The target is a prophage protein from Bacillota.

Target sequence: MLKVNGVVIATPKTFKVTISDLDGESNRNAKGELIRDRIAVKRKLECEWPPLTMAEISAILQAVKDIYFQVEYPDPMEGTMVTKTFYVGDRTSPMYRNNNGNILWEGLSMNFIEK

Starting minibinder: DRAELAPQALAYVAIGHEFYRAQPDEEGEPRRFRSPEEFREAMREFFREIRRMVRRDEGDLSEEQRERLLELLDRLDAFVDANADRYFAEFGAQ

Predicted complex (target, then binder):
């Protein structure tokens, strides 16, 4: 279950949490040991959705309309639900589909990148 | 019903905004609206494309369903245009 700014959004059909290390300059100390200056460890959430109703896709897109937003998600590295601040990186354009008289939007995907 | 129209209009604005931003510019950056008029034109183009897809019956729409949807899209297009400054402030400045 994902929440964006406290609002539950439709469950992705695929959800992946990855860690990206952002390393700084590397130096050697007086003993010659390599010192790696790590700037940040950041999460990336890769989300792909099944075909969505107008209400479902609207809720997702309204929830992420601001540049930054909070996401509550299950973090496998911490073993619990966590809340962090993200922005949208890669995204896809949804496509209109008619399914037996019901309008659906398919192909929505987004990567949430930790601020 | 004006109350129903406003939520649907917001949904189409959200989708049209995502559609526009998913088409990067020549340098690979997400597109941004520079003015309310640019936003207005992008939304009009989005509604034209949706109407085109509905008219071509890309799904299995009955003639009655198609006519109702086209009429709704016309009303939504007009509603979004009438409220474009508000929608631009909410979405287009991002």
């Amino acid at each position: 279950m994902l929440k964006v700014n406290g609002v539950v959004i439709a469950t992705p059909k695929t959800f992946k949490v990855t860690i990206s290390d952002l390393d700084g300059e590397s130096n050697r100390n007086a003993k010659g040991e390599l010192i790696r200056d790590r700037i940040a460890v950041k999460r990336k959430l890769e989300c792909e959705w099944p075909p969505l109703t107008m209400a479902e896709i609207s809720a997702i897109l309204q929830a992420v309309k601001d540049i930054y937003f909070q996401v509550e998600y299950p973090d496998p590295m911490e073993g619990t639900m966590v809340t962090k601040t993200f922005y949208v990186g890669d995204r896809t354009s949804p496509m209109y589909r008619n399914n037996n008289g019901n309008i659906l939007w398919e192909g929505l995907s987004m990567n949430f990148i930790e601020k | 019903d004006r109350a129903e129209l406003a939520p649907q209009a917001l949904a189409y604005v959200a989708i049209g905004h995502e559609f526009y931003r998913a088409q990067p510019d020549e340098e690979g950056e997400p597109r941004r609206f520079r003015s309310p008029e640019e936003f207005r034109e992008a939304m009009r183009e989005f509604f034209r494309e949706i109407r085109r897809m509905v008219r071509r019956d890309e799904g299995d729409l009955s003639e009655e369903q198609r006519e109702r949807l086209l009429e709704l899209l016309d009303r939504l297009d007009a509603f979004v245009d009438a409220n474009a400054d508000r929608y631009f402030a909410e979405f287009g400045a991002q």

All structures and binding effects here are model predictions, and experiments might show something different.

## Step 1: F91→S

The replacement F91→S, in the binder's third helix, came out behind the starting design in the prediction. The phenylalanine had rested against target Q62 and K65, whereas the serine variant could not be placed reliably. Serine was probably too small and polar to cover those long side chains.

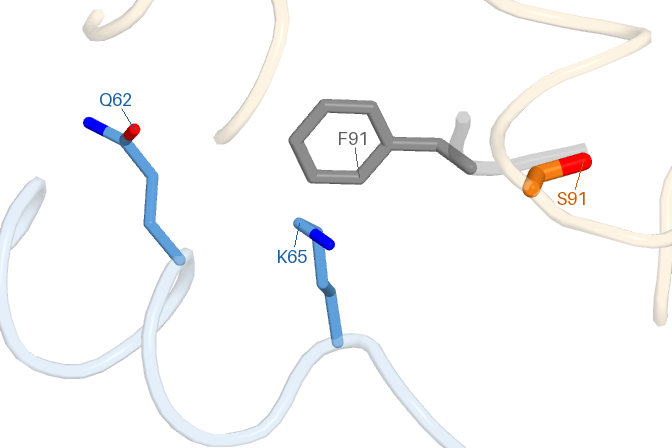
F91→S laid onto the parent's pose, with the old side chain in gray, the new one in orange, and target Q62 and K65 in blue. These views use one predicted model apiece and draw its polar contacts as dashes; the text goes by what most predictions agree on, which may be fewer bonds.

## Step 2: L69→D

L69→D, also in helix 3, had a strongly positive predicted effect and gave the new parent. Leucine had only grazed target Y96 and I103, while aspartate hydrogen-bonded to target N98. Binder D57 gained a hydrogen bond to the N98 backbone, and binder H17 and E29 reached target K65 and Y68, respectively, although binder I15 lost target M54. Exchanging an underused hydrophobic group for a hydrogen-bond acceptor plausibly anchored this edge of the interface.

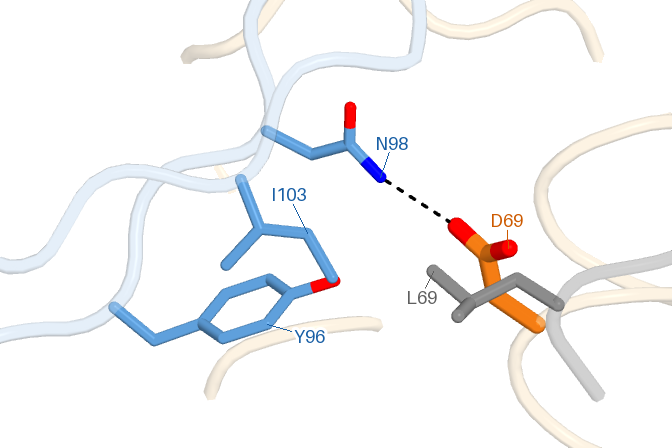
L69→D with target Y96, N98 and I103.

## Step 3: F91→D

F91→D came out far behind the parent in the prediction. The ring had lain against target K65, and with aspartate no dependable binding geometry emerged. As with serine, the loss of nonpolar surface probably mattered, and a charge opposite to the lysine's did not make up for it.

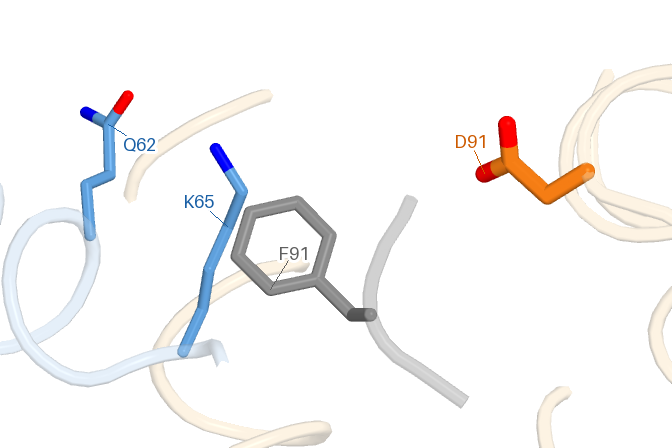
F91→D laid onto the parent's pose, with target Q62 and K65.

## Step 4: L10→M

The predicted effect of L10→M, in helix 1, was neutral, and leucine stayed. Both side chains leaned on target Q62, suggesting that either of these similarly sized hydrophobic groups could serve.

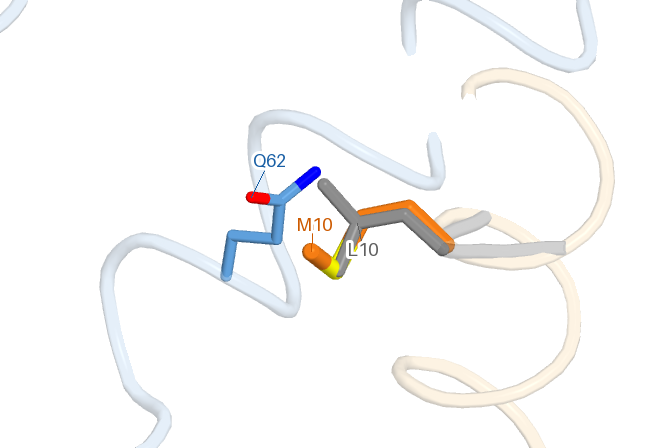
L10→M with target Q62.

## Step 5: A14→L

With A14→L in helix 1, the design fell far behind in the prediction. Alanine had sat against target L61, and the leucine variant found no convincing placement. The helix probably approached the target too closely here to admit a larger side chain.

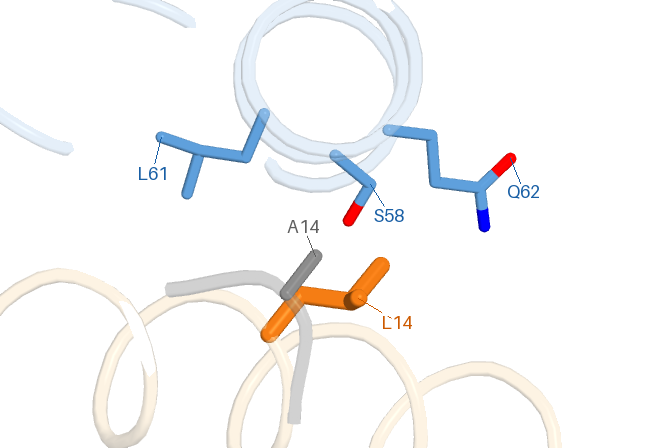
A14→L with target S58, L61 and Q62.

## Step 6: L61→I

L61→I, in the binder loop after helix 2, came out ahead in the prediction and became the parent. Both isomers contacted target N98. Elsewhere, binder P30 met target Y68 as binder E29 lost its hydrogen bond there, and the salt bridge from binder E90 to target K65 disappeared. These exchanges did not clearly explain the gain.

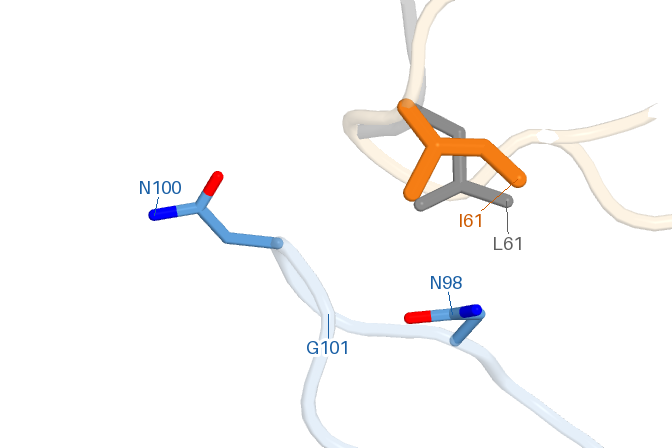
L61→I with target N98, N100 and G101.

## Step 7: I15→N and I61→T

Together, I15→N and I61→T had a strongly negative predicted effect. Binder I15, in helix 1, had fitted against the hydrophobic target residues I57, L61 and W105, and binder I61 against target N98. The variant had no trustworthy bound arrangement. Burying a polar amide in that hydrophobic patch would be costly, but neither replacement was tested alone.

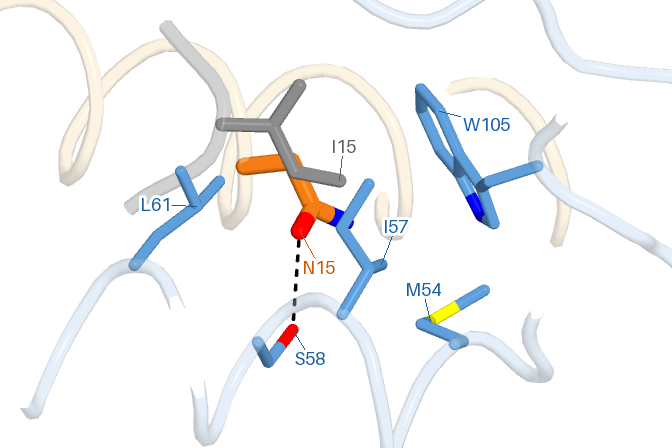
I15→N with target M54, I57, S58, L61 and W105.

## Step 8: Y12→F

Y12→F, in helix 1, put the design far behind in the prediction. Phenylalanine kept the tyrosine's contacts with target M54 and W105 and added target Y96. Other contacts shifted: binder Q8 and A11 reached target M54, while binder M53 and D57 lost Y96. Removing the hydroxyl may have disturbed the fit around Y96, though no hydrogen bond from it to the target accounted for the loss.

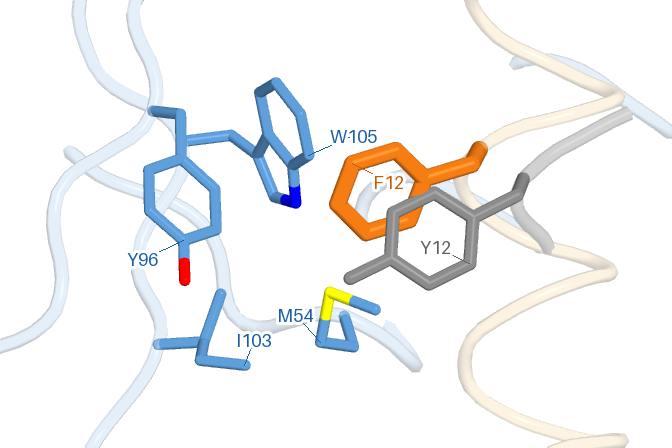
Y12→F with target M54, Y96, I103 and W105.

## Step 9: F19→R

The predicted effect of F19→R, in helix 1, was strongly negative. Arginine still lay against target S93 and P94, as the ring had, and even hydrogen-bonded to the P94 backbone. However, binder E18 lost its backbone hydrogen bond to target R91, and binder P30 left target I67 and Y68. A flexible, charged chain apparently substituted poorly for a flat ring beside proline.

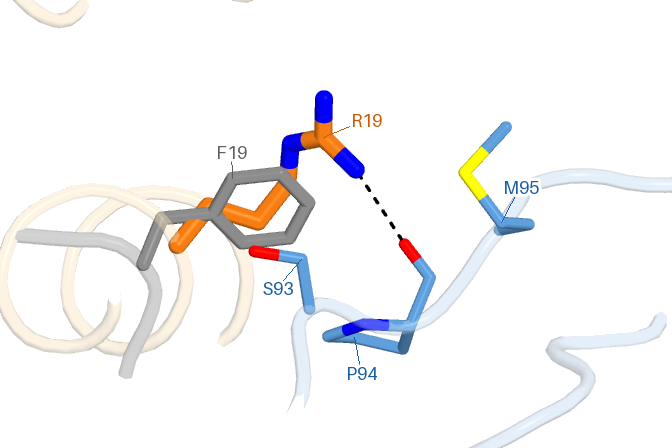
F19→R with target S93, P94 and M95.

## Step 10: F19→A

F19→A finished far behind the parent in the prediction. Alanine lost target P94 and only brushed S93. The binder shifted, bringing its A22 against target R91 and T92, while binder E18 again lost its backbone hydrogen bond. Both replacements at position 19 suggested that the ring helped seat the helix.

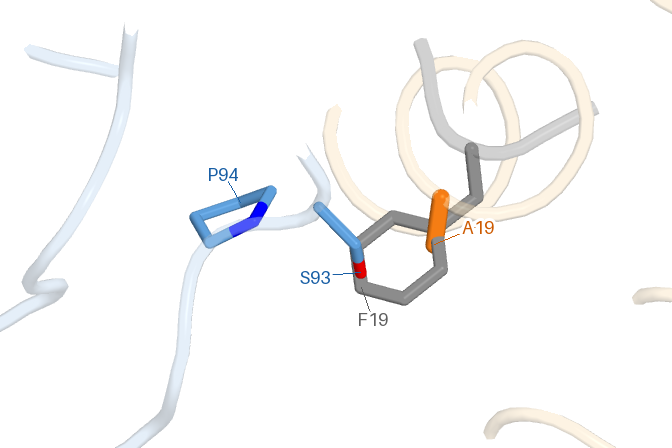
F19→A with target S93 and P94.

## Step 11: A22→E

A22→E, in the loop after helix 1, had a negative predicted effect. Alanine had made no lasting contact in this parent, and glutamate only skimmed target R91, without forming a salt bridge. Binder P30 and Q94 lost target Y68 and I67, respectively, so the cost may have been indirect.

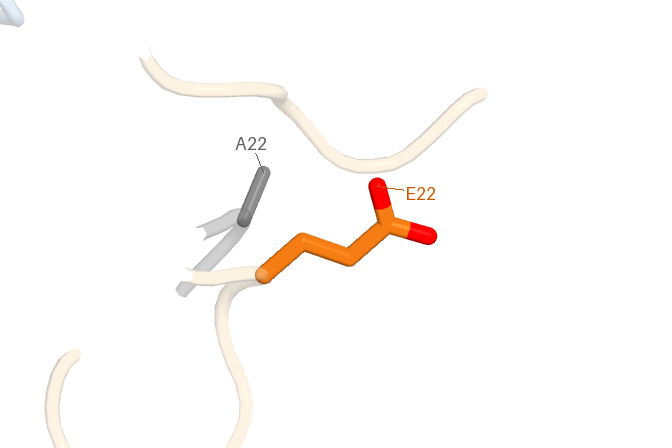
A22→E, with no target residue close enough to be drawn.

## Step 12: E18→V

In the prediction, E18→V came out far behind. This helix 1 glutamate had lain along target R91, forming a salt bridge and a hydrogen bond from its own backbone. The valine variant's placement was uncertain. Short, branched and poorly suited to helices, valine probably offered neither the reach nor the polar group useful here.

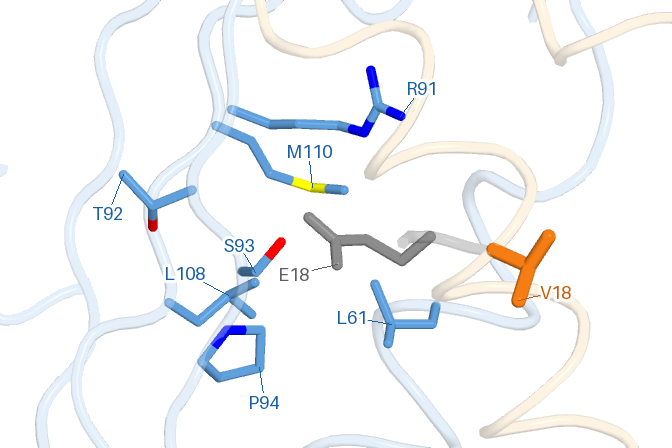
E18→V laid onto the parent's pose, with target L61, R91, T92, S93, P94, L108 and M110.

## Step 13: D57→E

Lengthening a binder loop residue by D57→E had a strongly negative predicted effect. Aspartate had nestled against target Y96 and R97 and hydrogen-bonded to the N98 backbone, whereas glutamate made only glancing contact with them. Since the charge was unchanged, the extra methylene probably pushed the carboxylate out of position.

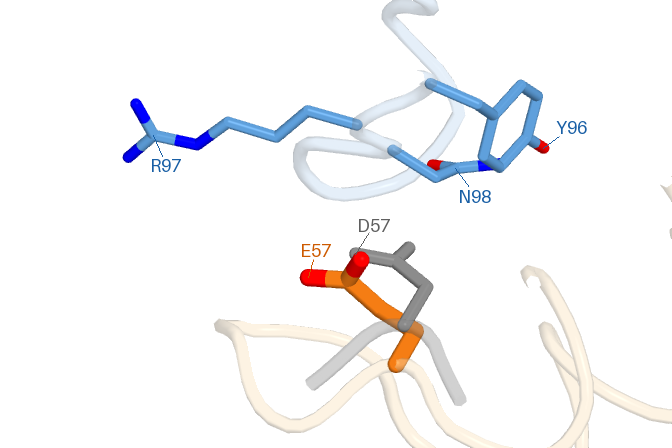
D57→E with target Y96, R97 and N98.

## Step 14: E18→H and F79→Y

The pair E18→H and F79→Y came out ahead in the prediction, and both were carried forward. Histidine gave up the salt bridge to target R91 but stayed against that residue, also reaching target L61, L108 and M110 and hydrogen-bonding to the T92 backbone. Position 79, in helix 3, had no persistent target contact before or after. A polar ring plausibly suited the partly hydrophobic pocket around position 18, but the two replacements' contributions were not separated.

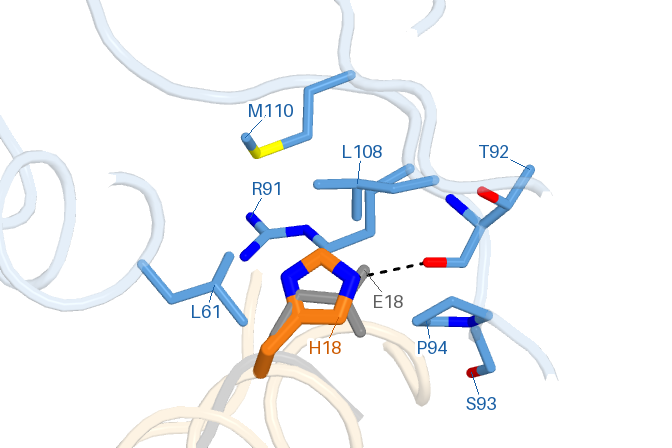
E18→H with target L61, R91, T92, S93, P94, L108 and M110.

## Step 15: I50→V

I50→V, in helix 2, came out level with the parent in the prediction and was not kept. Isoleucine had touched target Y96 and W105, while the shorter valine made no consistent contact. Those contacts apparently contributed little.

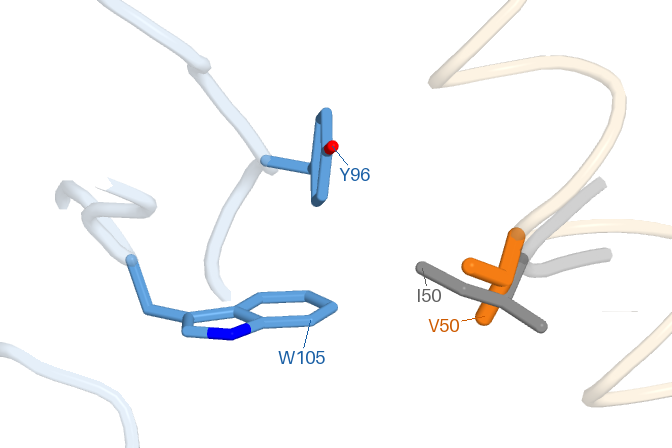
I50→V with target Y96 and W105.

## Step 16: D60→H

For D60→H, in the loop after helix 2, the predicted effect was negative. The aspartate's backbone had hydrogen-bonded to target N99 and to the backbones of N98 and N100. Histidine left only faint contact with N98 and N100, and binder D57 lost a salt bridge to target R97. Aspartate may have favored the loop shape needed for backbone pairing.

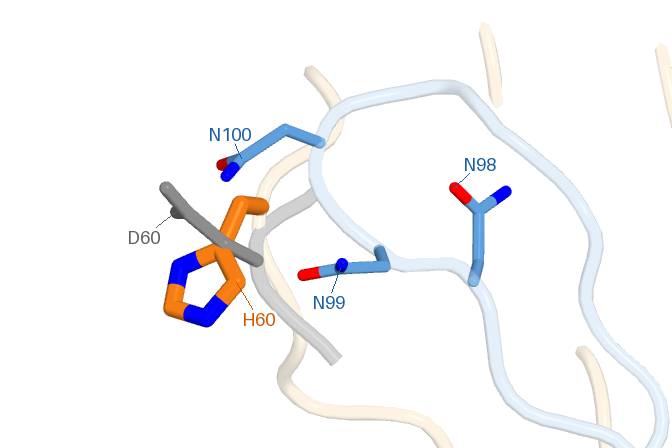
D60→H with target N98, N99 and N100.

## Step 17: R21→Q

R21→Q, in the loop after helix 1, made no appreciable difference in the prediction, so arginine remained. Both residues lay against target R91, and glutamine added a hydrogen bond to it. Neither that bond nor removing a like charge brought a net benefit.

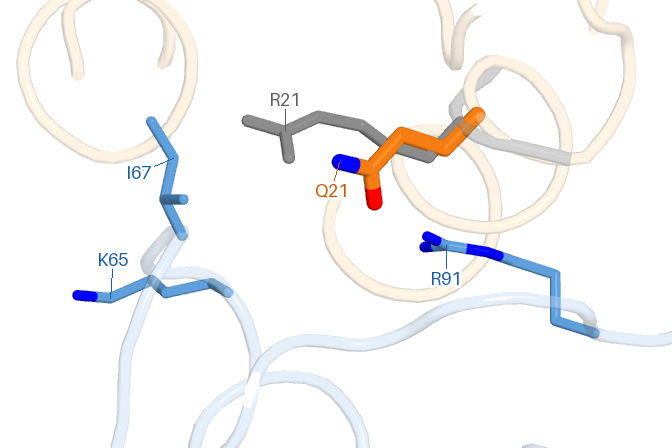
R21→Q with target K65, I67 and R91.

## Step 18: A22→E

A22→E, made in the parent carrying H18 and Y79, came out ahead in the prediction and was adopted. Alanine had now been touching target R91, whereas glutamate had no stable target contact. The backbones of binder H18 and F19 gained hydrogen bonds to R91, and binder R21 gained one to the target V64 backbone, although F19 lost target W105. The contrast with step 11 suggested an indirect effect on the loop that depended on the surrounding sequence.

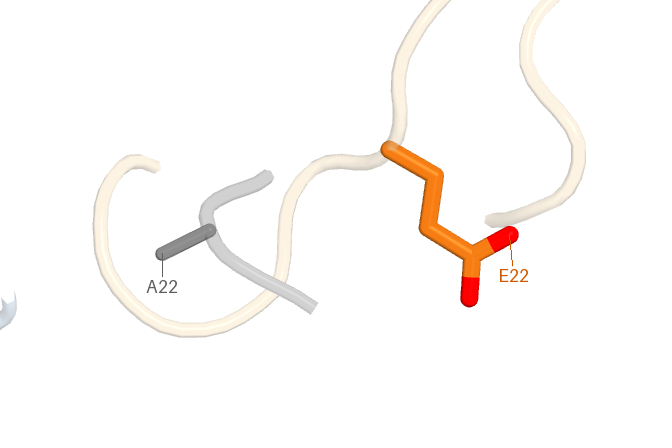
A22→E with the old binder laid onto the new pose and no target residue close enough to be drawn.

## Step 19: H18→E and D69→L

Combining H18→E with D69→L left the design far behind in the prediction, and the parent stood. Glutamate restored the salt bridge to target R91 but lost the histidine's contact with target L108 and its hydrogen bond to the T92 backbone. Leucine traded the hydrogen bond to target N98 for contact with Y96, and the binder shifted. The result agreed with steps 2 and 14, without showing how much each replacement cost.

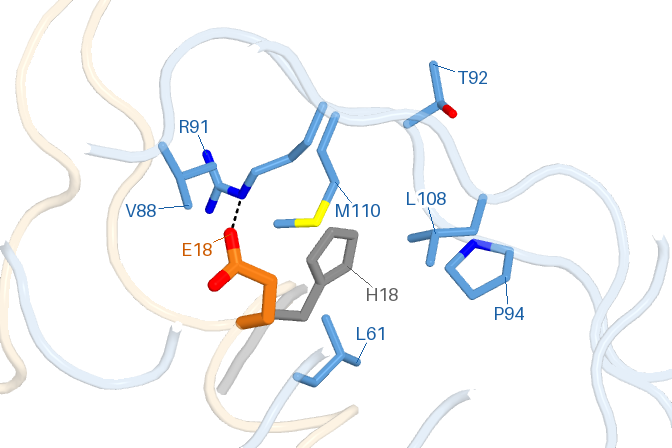
H18→E with target L61, V88, R91, T92, P94, L108 and M110.

## What the predictions favor

The best design, from step 18, carried E18→H, A22→E, L61→I, L69→D and F79→Y. It came out far ahead of the start in the prediction, with a confidently modelled interface.

Final sequence: DRAELAPQALAYVAIGHHFYREQPDEEGEPRRFRSPEEFREAMREFFREIRRMVRRDEGDISEEQRERDLELLDRLDAYVDANADRYFAEFGAQ

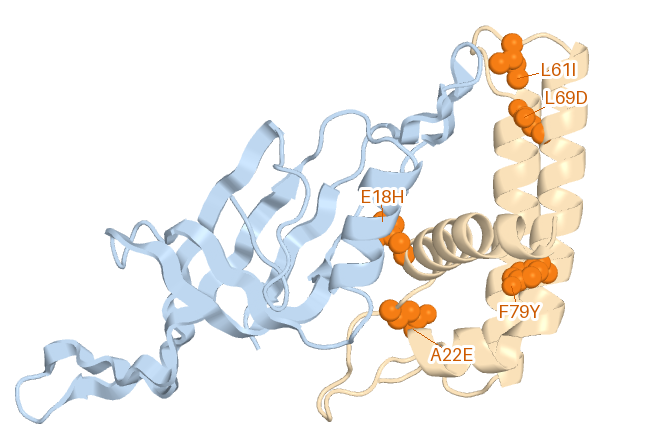
The final complex, with the target in pale blue, the binder in pale orange and the side chains that differ from the start as orange spheres.

Against the target's hydrophobic patch of M54, I57, L61 and W105, the predictions favor a closely fitted first helix, with tyrosine at binder position 12, a small residue at 14 and probably a hydrophobic one at 15. They favor aromatic rings at binder 19, against target S93 and P94, and at binder 91, against target K65. Histidine appears suited to binder 18, where it can combine nonpolar contact with a hydrogen bond to the target T92 backbone.

Around target N98, the predictions favor short aspartates at binder 57, 60 and 69, supporting side-chain and backbone hydrogen bonds, with isoleucine at 61. Binder positions 10, 21 and 50 tolerated the replacements tried, and glutamate at 22 helped only in the later parent. The changes to avoid are added bulk at 14, a longer acid at 57, histidine at 60, valine at 18, loss of the hydroxyl at 12, and loss of the ring at 19 or 91.